How can an antibody grip a surface where exposed hydrophobic side chains sit among acidic groups and open loop backbone? Covering the first sheds ordered water, but burying the others costs energy unless they find polar partners. This is the problem posed by a site on the DUF7832 domain-containing protein from Alcaligenes. Every structure here is predicted, and every verdict on binding is computed from those structures rather than measured.

Target sequence: MKTHTDPVKYDAVDWHVGGDYPSDLGPQGGRTHIGMYLAWLVEKGLLANAFMDRYPNEVRQCRDHMIKGSQLLQECCDDVLVSEDMSEQGKAFSDFYYDELYLDDYVDTLDDEVLPSIYHVPDDWDSYETLRPVLEQRYQHWRQEQGLDD

Starting antibody Fv: VH: EVQLVQSGAEVKKPGESLKISCKGSGYTSRNDIIGWVRQMPGKGLEWMGDIFAFFNNITYSEKFKVQVTISADKSISTAYLQWSSLKASDTAMYYCARADLQLWEGTAKVLAYWGQGTLVTVSS VL: DIVMTQTPLSLSVTPGQPASISCRSSQSLLYDGGINMLHWYLQKPGQSPQLLIYKASNRASGVPDRFSGSGSGTDFTLKISRVEAEDVGVYYCSQSLTVPPTFGQGTKVEIK

Modelled complex:
């Protein structure tokens, strides 16, 4: 018998775009924070082999900053950040980091008093590059605590 | 373990305001959605609305959206249900509940972890 | 709104006997991928509701295996293979496919 847990959903655009979600934003505003994390997973090689085999061009384009992580999320992930698309290490880190720490780091790094909401953070590579060192520091710290090489 | 602790029972008169609270513990996830459910005496369960606290994103039942205000203070993991002017027909048990987002596949949330309830009695 | 209709509304069961509760929705609860967004709750006397079954047939953590759910689309059933005294209370079905999530009227289960 194959024993495994159900895929873990870390986030989904549909969780955000209902209710009183800002009427001046389309679904794209709910993709920004998820997409930046996904772009970082691409950069670190933390995606599942099956995902990379299915979408090799899109992953390469995201790594090369030709498409944004939000575009990869929409086109290849059905607007859901899910453990099934991650490598085992990607899943292990995301289990530790995403639910408990990532959203705080995202807000602390990119939120600005002049923005009407956190969904209004610009979805651009400059913003990603501001966030990326924070993610990298968290990842390297976690790897050290897990006793992993590097 | 996830726990939701609600504020104590309330006895109020028509026209008075009220704010009841729901404090969560036993989790640290920022994907924290708290819903409110009314149970009138001897009746079933009615969803009133929910709040995605970290993002302050609120969904109201159409029946309740002009009758109550849902809010949260994410710094203390607390959601609120508030009336500006109570009516006798507001007499009910009010539950808060935390969604389990792993169960969400449609547009509505699945309420998995429930508070103990807050009895609100409104009588002249 | 999706209307949820439960039958029976009340059920008296001799300890050790099976019980069966039906839930019918006014619209199909199938979501993409064949997932039924139908859930069962138990509210024991004087307690808050607790999630019992999710997505038609999956037991929530800690729920005994004498509880099982089945059905698809618009017709669903909760079964208790052998009713115990601790199973008394009101059982509600609920749908989460669309906003607003809605509940059935409840089925009161009593021991005789």

Binder residues are marked HC (heavy chain) or LC (light chain), and unmarked residues belong to the target. Numbering is sequential along each chain.

## Variant 1: CDR-H2 and CDR-L1

Q: HC Asn56 grazes Asp20, HC Ile58 hydrogen-bonds to it through its backbone, and LC Met37 has no lasting target contact. What follows from HC Asn56→Ser, HC Ile58→Thr and LC Met37→Leu together?

A: The set is predicted to be tolerated, without gain, so the start stays. HC Thr58 keeps the backbone-to-backbone bond but loses the other bond to Asp20, while HC Asn57 gains one to the Tyr21 backbone, perhaps in compensation. The other new residues make no steady contact.

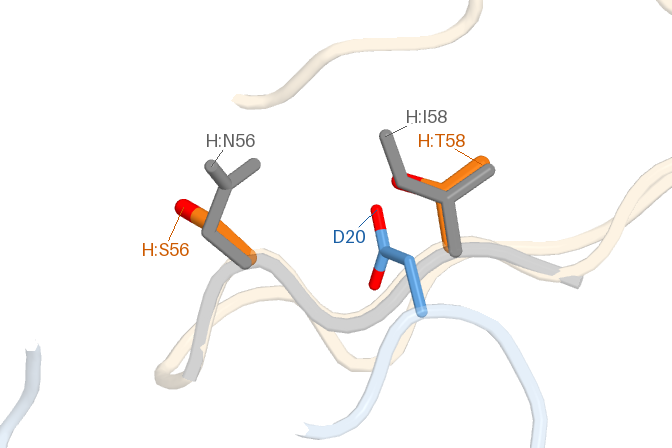
HC Ile58→Thr and HC Asn56→Ser, with old side chains gray, new ones orange and target Asp20 blue. The close-ups each come from a single predicted structure, whose polar contacts are dashed; only those that persist from model to model count as bonds in the text.

## Variant 2: HC Phe55

Q: In CDR-H2, HC Phe55 nestles among His16, His33, Leu103, Ile118 and Tyr119. How does HC Phe55→Leu fare?

A: The modelled interaction gets much weaker. The variant cannot be placed reliably, but leucine plausibly leaves this pocket underfilled.

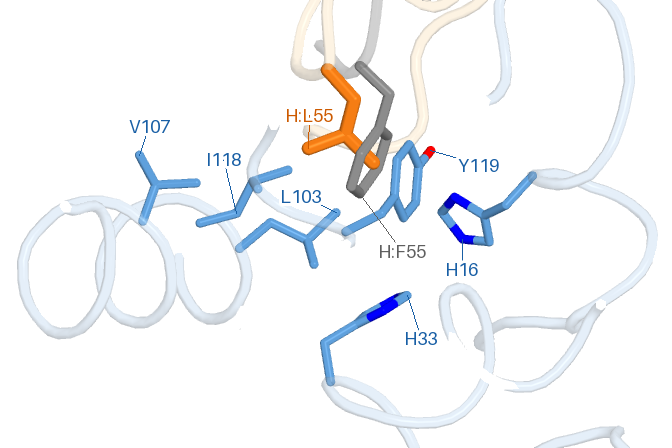
HC Phe55→Leu with target His16, His33, Leu103, Ile118 and Tyr119.

## Variant 3: HC Asn57

Q: HC Asn57 in CDR-H2 hydrogen-bonds to the backbone of His16, Gly18 and Asp20. What does HC Asn57→His do?

A: It comes out behind in the prediction. Histidine keeps the His16 and Gly18 bonds and lies along the loop, but bonds to Asp20 without engaging its backbone. The compact amide probably matches this loop better.

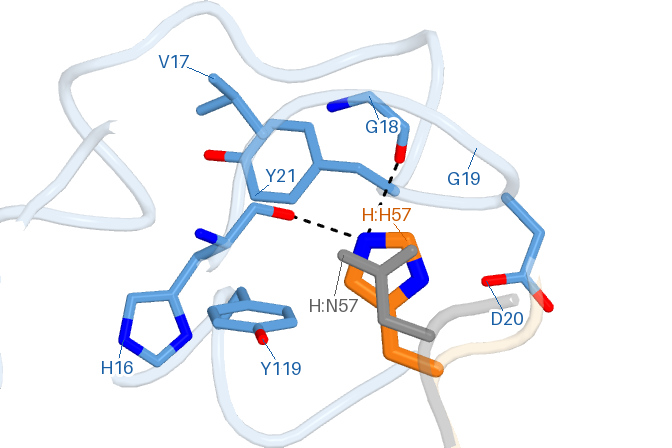
HC Asn57→His with target His16 through Tyr21.

## Variant 4: HC Trp104

Q: HC Trp104 in CDR-H3 rests against Asp14 and Trp15, its backbone bonded to Lys9. What happens with HC Trp104→Met?

A: The change is predicted to be advantageous and is carried forward. Methionine retains the Lys9 and Trp15 contacts and lets go of Asp14. A flexible hydrophobic chain may settle against Trp15 more easily than a bulky ring.

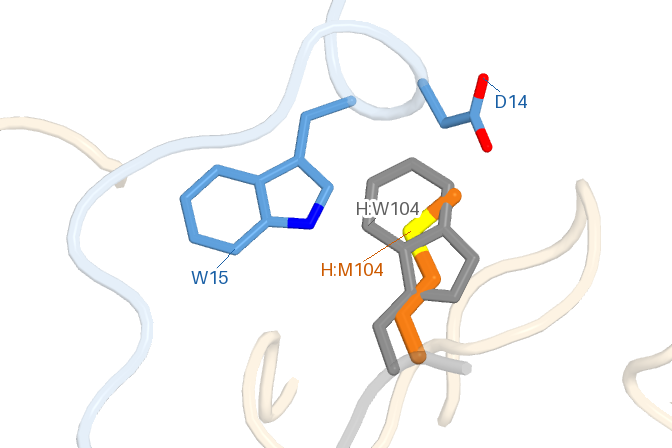
HC Trp104→Met with target Asp14 and Trp15.

## Variant 5: HC Gln102

Q: In CDR-H3, HC Gln102 lies against Lys9 and hydrogen-bonds to its backbone. How does HC Gln102→Leu compare with the best design so far?

A: It falls far behind in the prediction. Leucine only brushes Lys9, and its inability to form that bond is the likely cause.

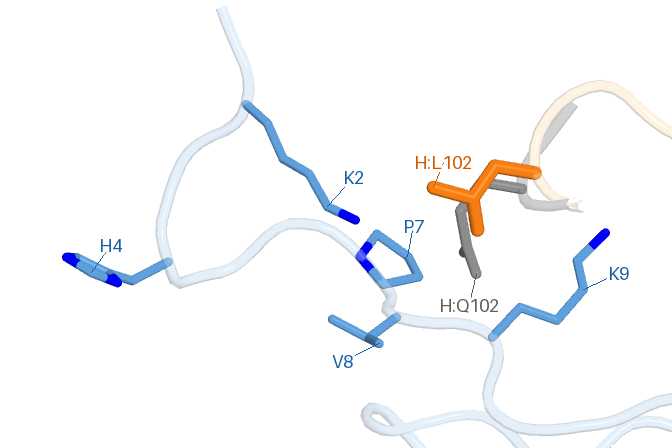
HC Gln102→Leu with target Pro7, Val8 and Lys9.

## Variant 6: A ring at HC 102

Q: What if HC Gln102→Tyr replaces the amide that holds Lys9 with a phenol?

A: This is predicted to be severely damaging. Tyrosine skims Val8, Lys9 and Asp99, its hydroxyl apparently unable to stand in for the amide. A new bond from HC Asn57 to the Tyr21 backbone does not compensate.

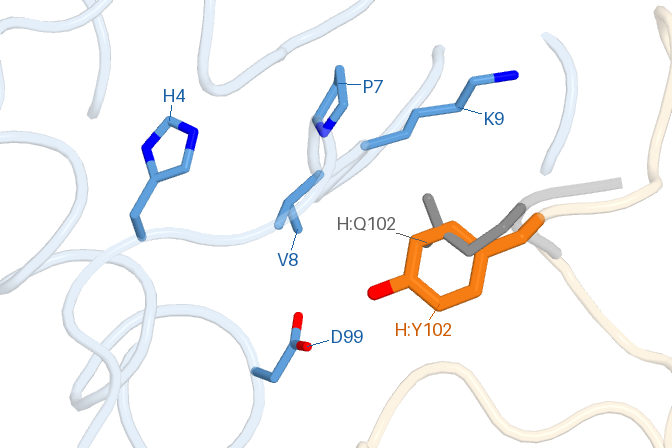
HC Gln102→Tyr with target Val8, Lys9 and Asp99.

## Variant 7: HC Phe54

Q: HC Phe54 in CDR-H2 covers Leu103, Asp104 and Val107 on a target helix. What does HC Phe54→His bring?

A: The modelled interaction weakens sharply. Histidine hydrogen-bonds to Asp104 but gives up the packing; elsewhere, HC Ile58 loses a bond to Asp20 and HC Arg30 meets Glu100. This patch seems to need nonpolar cover more than another polar partner.

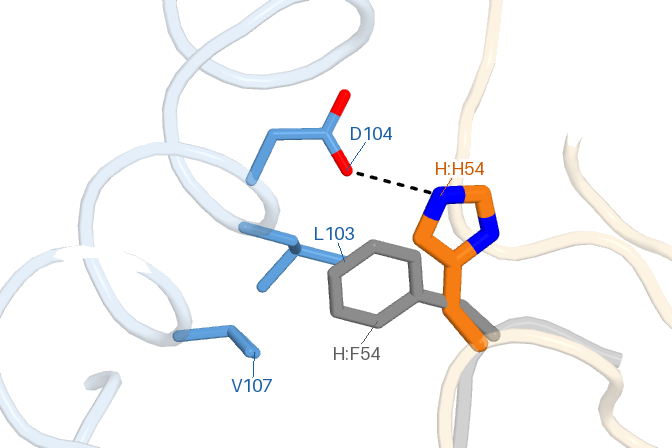
HC Phe54→His with target Leu103, Asp104 and Val107.

## Variant 8: An indole at HC 57

Q: HC Asn57→Trp replaces the amide bonded to the His16, Gly18 and Asp20 backbone. What is the result?

A: The variant comes out far behind in the prediction. Its placement is uncertain, though the result fits the inference from histidine that rings suit this loop poorly.

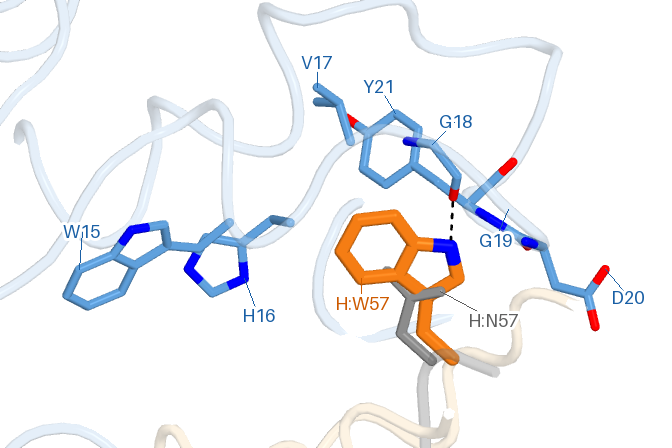
HC Asn57→Trp with target Trp15 through Tyr21.

## Variant 9: HC Met104

Q: HC Met104 touches Trp15 and bonds to Lys9 through its backbone. How does HC Met104→Lys fare?

A: The modelled interaction gets weaker. Both contacts persist, so they do not explain it; a charge may be costly to bury here, especially near Lys9.

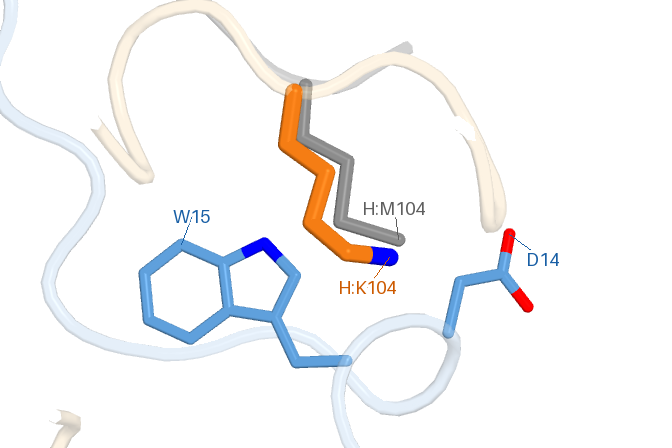
HC Met104→Lys with target Asp14 and Trp15.

## Variant 10: Branching at HC 102

Q: What happens when HC Gln102→Ile swaps the partner of the Lys9 backbone for a branched hydrocarbon?

A: The predicted damage is large. Isoleucine makes no sustained target contact. As with leucine and tyrosine, the missing amide bond is the probable reason.

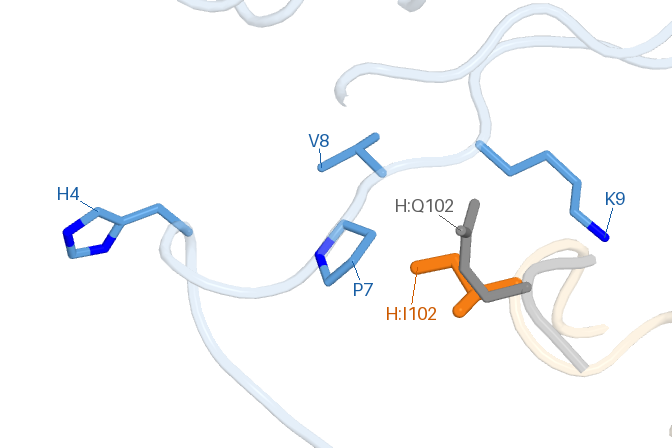
HC Gln102→Ile with target Pro7, Val8 and Lys9.

## Variant 11: HC Phe52

Q: HC Phe52 in CDR-H2 leans on Trp15 and His16. What does HC Phe52→Leu do?

A: The modelled interaction gets stronger, making this the best design so far. Leucine keeps only the His16 contact, while HC Asn31 gains a hydrogen bond to Asp11 and HC Thr28 loses one to Glu100. Less bulk may let neighbouring CDR-H1 seat differently.

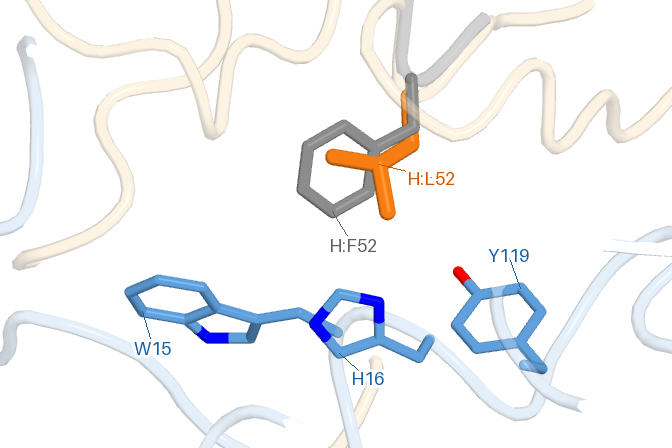
HC Phe52→Leu with target Trp15, His16 and Tyr119.

## Variant 12: Isoleucines in the loops

Q: HC Ala53→Ile (CDR-H2), HC Ala99→Ile (CDR-H3) and LC Pro101→Ile (CDR-L3) all replace residues lacking stable target contact. What is their joint effect?

A: The set comes out ahead in the prediction and is carried forward. None of the isoleucines engages the target steadily, and HC Thr59 loses a bond to the Gly19 backbone, so contacts leave the gain unexplained. Better packing within the antibody is possible, but no single change can be credited.

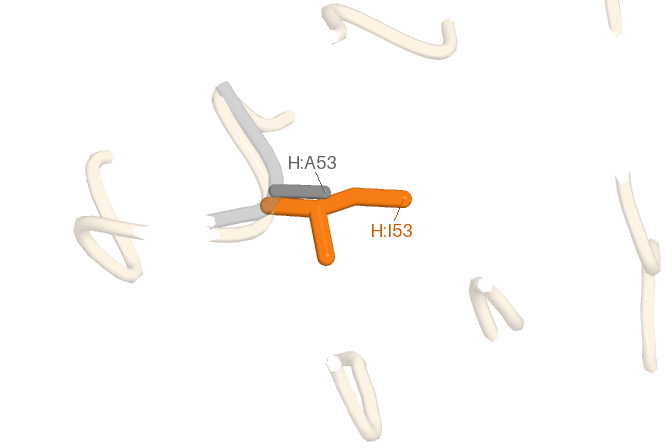
HC Ala53→Ile, with no target residue near enough to draw.

## Variant 13: HC Thr59

Q: HC Thr59 in CDR-H2 sits against Gly19. What about HC Thr59→Asn?

A: It is predicted to be tolerated, and threonine stays. Asparagine also meets Gly19, suggesting that either small polar residue serves, although HC Asn57 loses its Gly18 bond.

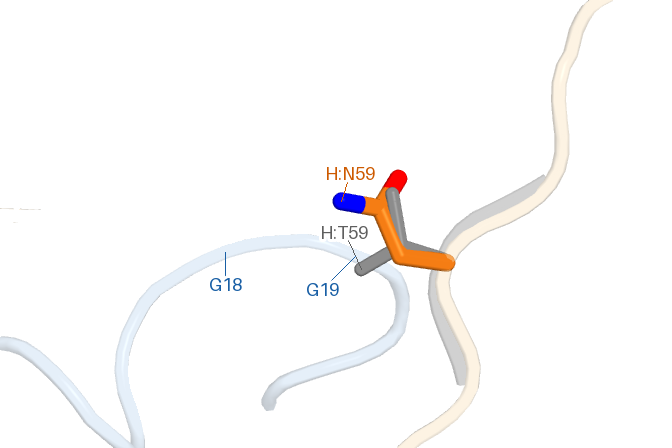
HC Thr59→Asn with target Gly18 and Gly19.

## Variant 14: HC Thr107

Q: HC Thr107 in CDR-H3 now touches Asp14. How does HC Thr107→Met compare?

A: The prediction is about level, and the change is not kept. Methionine reaches Val17 as well as Asp14, a contact perhaps too peripheral to matter.

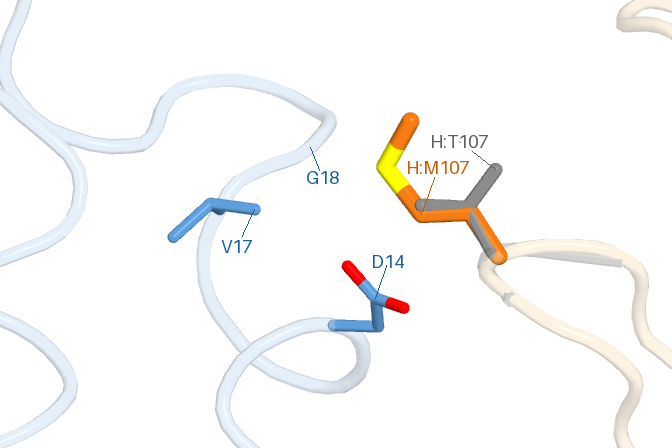
HC Thr107→Met with target Asp14, Val17 and Gly18.

## Variant 15: Across the HC loops

Q: HC Arg30 in CDR-H1 forms a salt bridge with Asp104, touches Glu100 and Leu103, and pairs backbones with Asp99. HC Phe54 covers Leu103, Asp104 and Val107, and HC Met104 meets Lys9 and Trp15. What do HC Arg30→Ser, HC Phe54→Val and HC Met104→Leu do together?

A: The modelled interaction becomes far weaker. Serine keeps Asp99 and Leu103 but lacks the salt bridge, valine reaches only Leu103, and leucine preserves methionine's contacts. Among other shifts, HC Asn31 and HC Asn57 lose hydrogen bonds. A looser hold on the helix may contribute, though the changes cannot be separated.

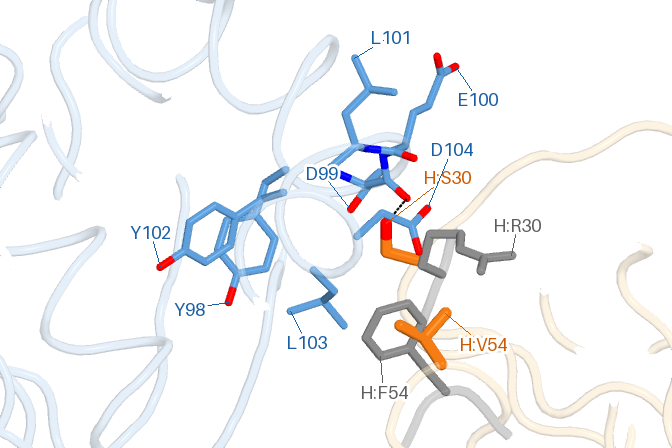
HC Arg30→Ser and HC Phe54→Val with target Tyr98 through Asp104.

## Variant 16: HC Leu103

Q: HC Leu103 in CDR-H3 has no regular target partner. What follows from HC Leu103→Tyr?

A: It is predicted to be damaging. Tyrosine finds no partner either, and HC Thr107 loses touch with Asp14, hinting that the ring disturbs the loop.

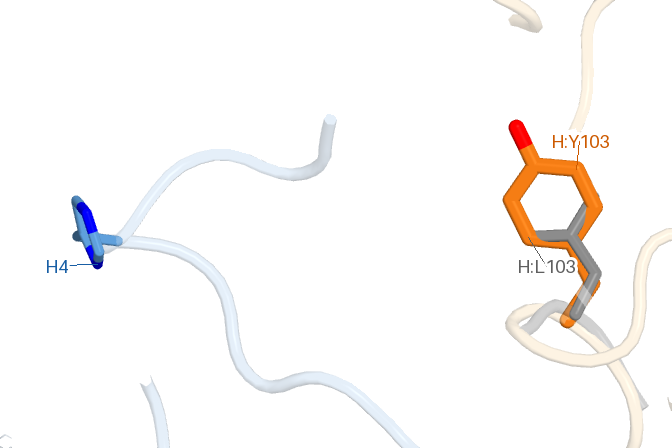
HC Leu103→Tyr with target His4.

## Variant 17: CDR-H1 and CDR-H2

Q: HC Arg30 pairs with the Asp104 charge, HC Leu52 touches His16, and HC Phe54 covers the helix. How do HC Arg30→Tyr, HC Leu52→Tyr and HC Phe54→Ile fare together?

A: They come out far behind in the prediction. HC Tyr30 touches Asp104 without a salt bridge, although HC Lys74 gains one there. HC Ile54 keeps the helix contacts, and HC Tyr52 meets Trp15 and His16 while HC Asn31 loses Asp11 and Trp15. Removing arginine or restoring a ring at HC 52 could be costly, but neither is isolated.

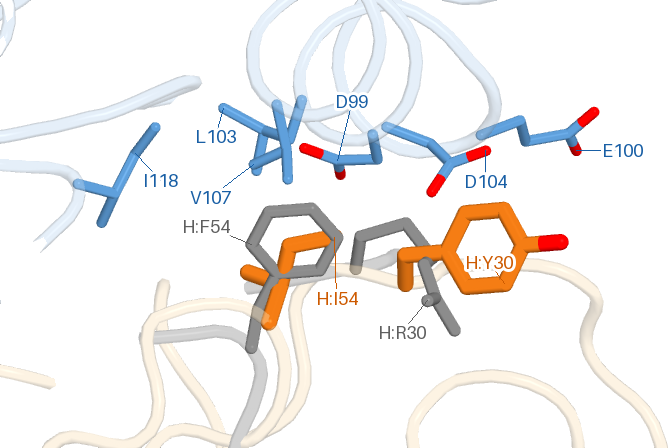
HC Arg30→Tyr and HC Phe54→Ile with target Asp99, Leu103, Asp104 and Val107.

## What the target wants

The best design overall is variant 12, predicted to be far ahead of the start. It carries HC Phe52→Leu, HC Ala53→Ile, HC Ala99→Ile, HC Trp104→Met and LC Pro101→Ile.

Its sequence: VH: EVQLVQSGAEVKKPGESLKISCKGSGYTSRNDIIGWVRQMPGKGLEWMGDILIFFNNITYSEKFKVQVTISADKSISTAYLQWSSLKASDTAMYYCARIDLQLMEGTAKVLAYWGQGTLVTVSS VL: DIVMTQTPLSLSVTPGQPASISCRSSQSLLYDGGINMLHWYLQKPGQSPQLLIYKASNRASGVPDRFSGSGSGTDFTLKISRVEAEDVGVYYCSQSLTVPITFGQGTKVEIK

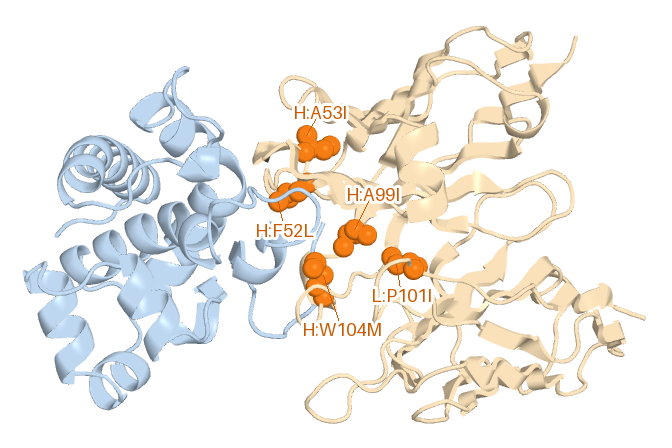
The whole complex, with the target pale blue, the binder pale orange and side chains that differ from the start as orange spheres.

The heavy chain carries the modelled interface. The predictions favor phenylalanines at HC 54 and HC 55 over the patch around Leu103, and amides at HC 57 and HC 102 to bond with loop backbone. Beside Trp15 and His16 they prefer medium, uncharged hydrophobic residues, HC Leu52 and HC Met104. HC Arg30 opposite Asp104 and the added isoleucines also look worth keeping, though that evidence comes only from combined changes.

HC 59 and HC 107 allow some latitude. The predictions argue against replacing either amide with a ring or hydrocarbon, shrinking HC Phe55, making HC 54 polar, or placing lysine at HC 104 or tyrosine at HC 103.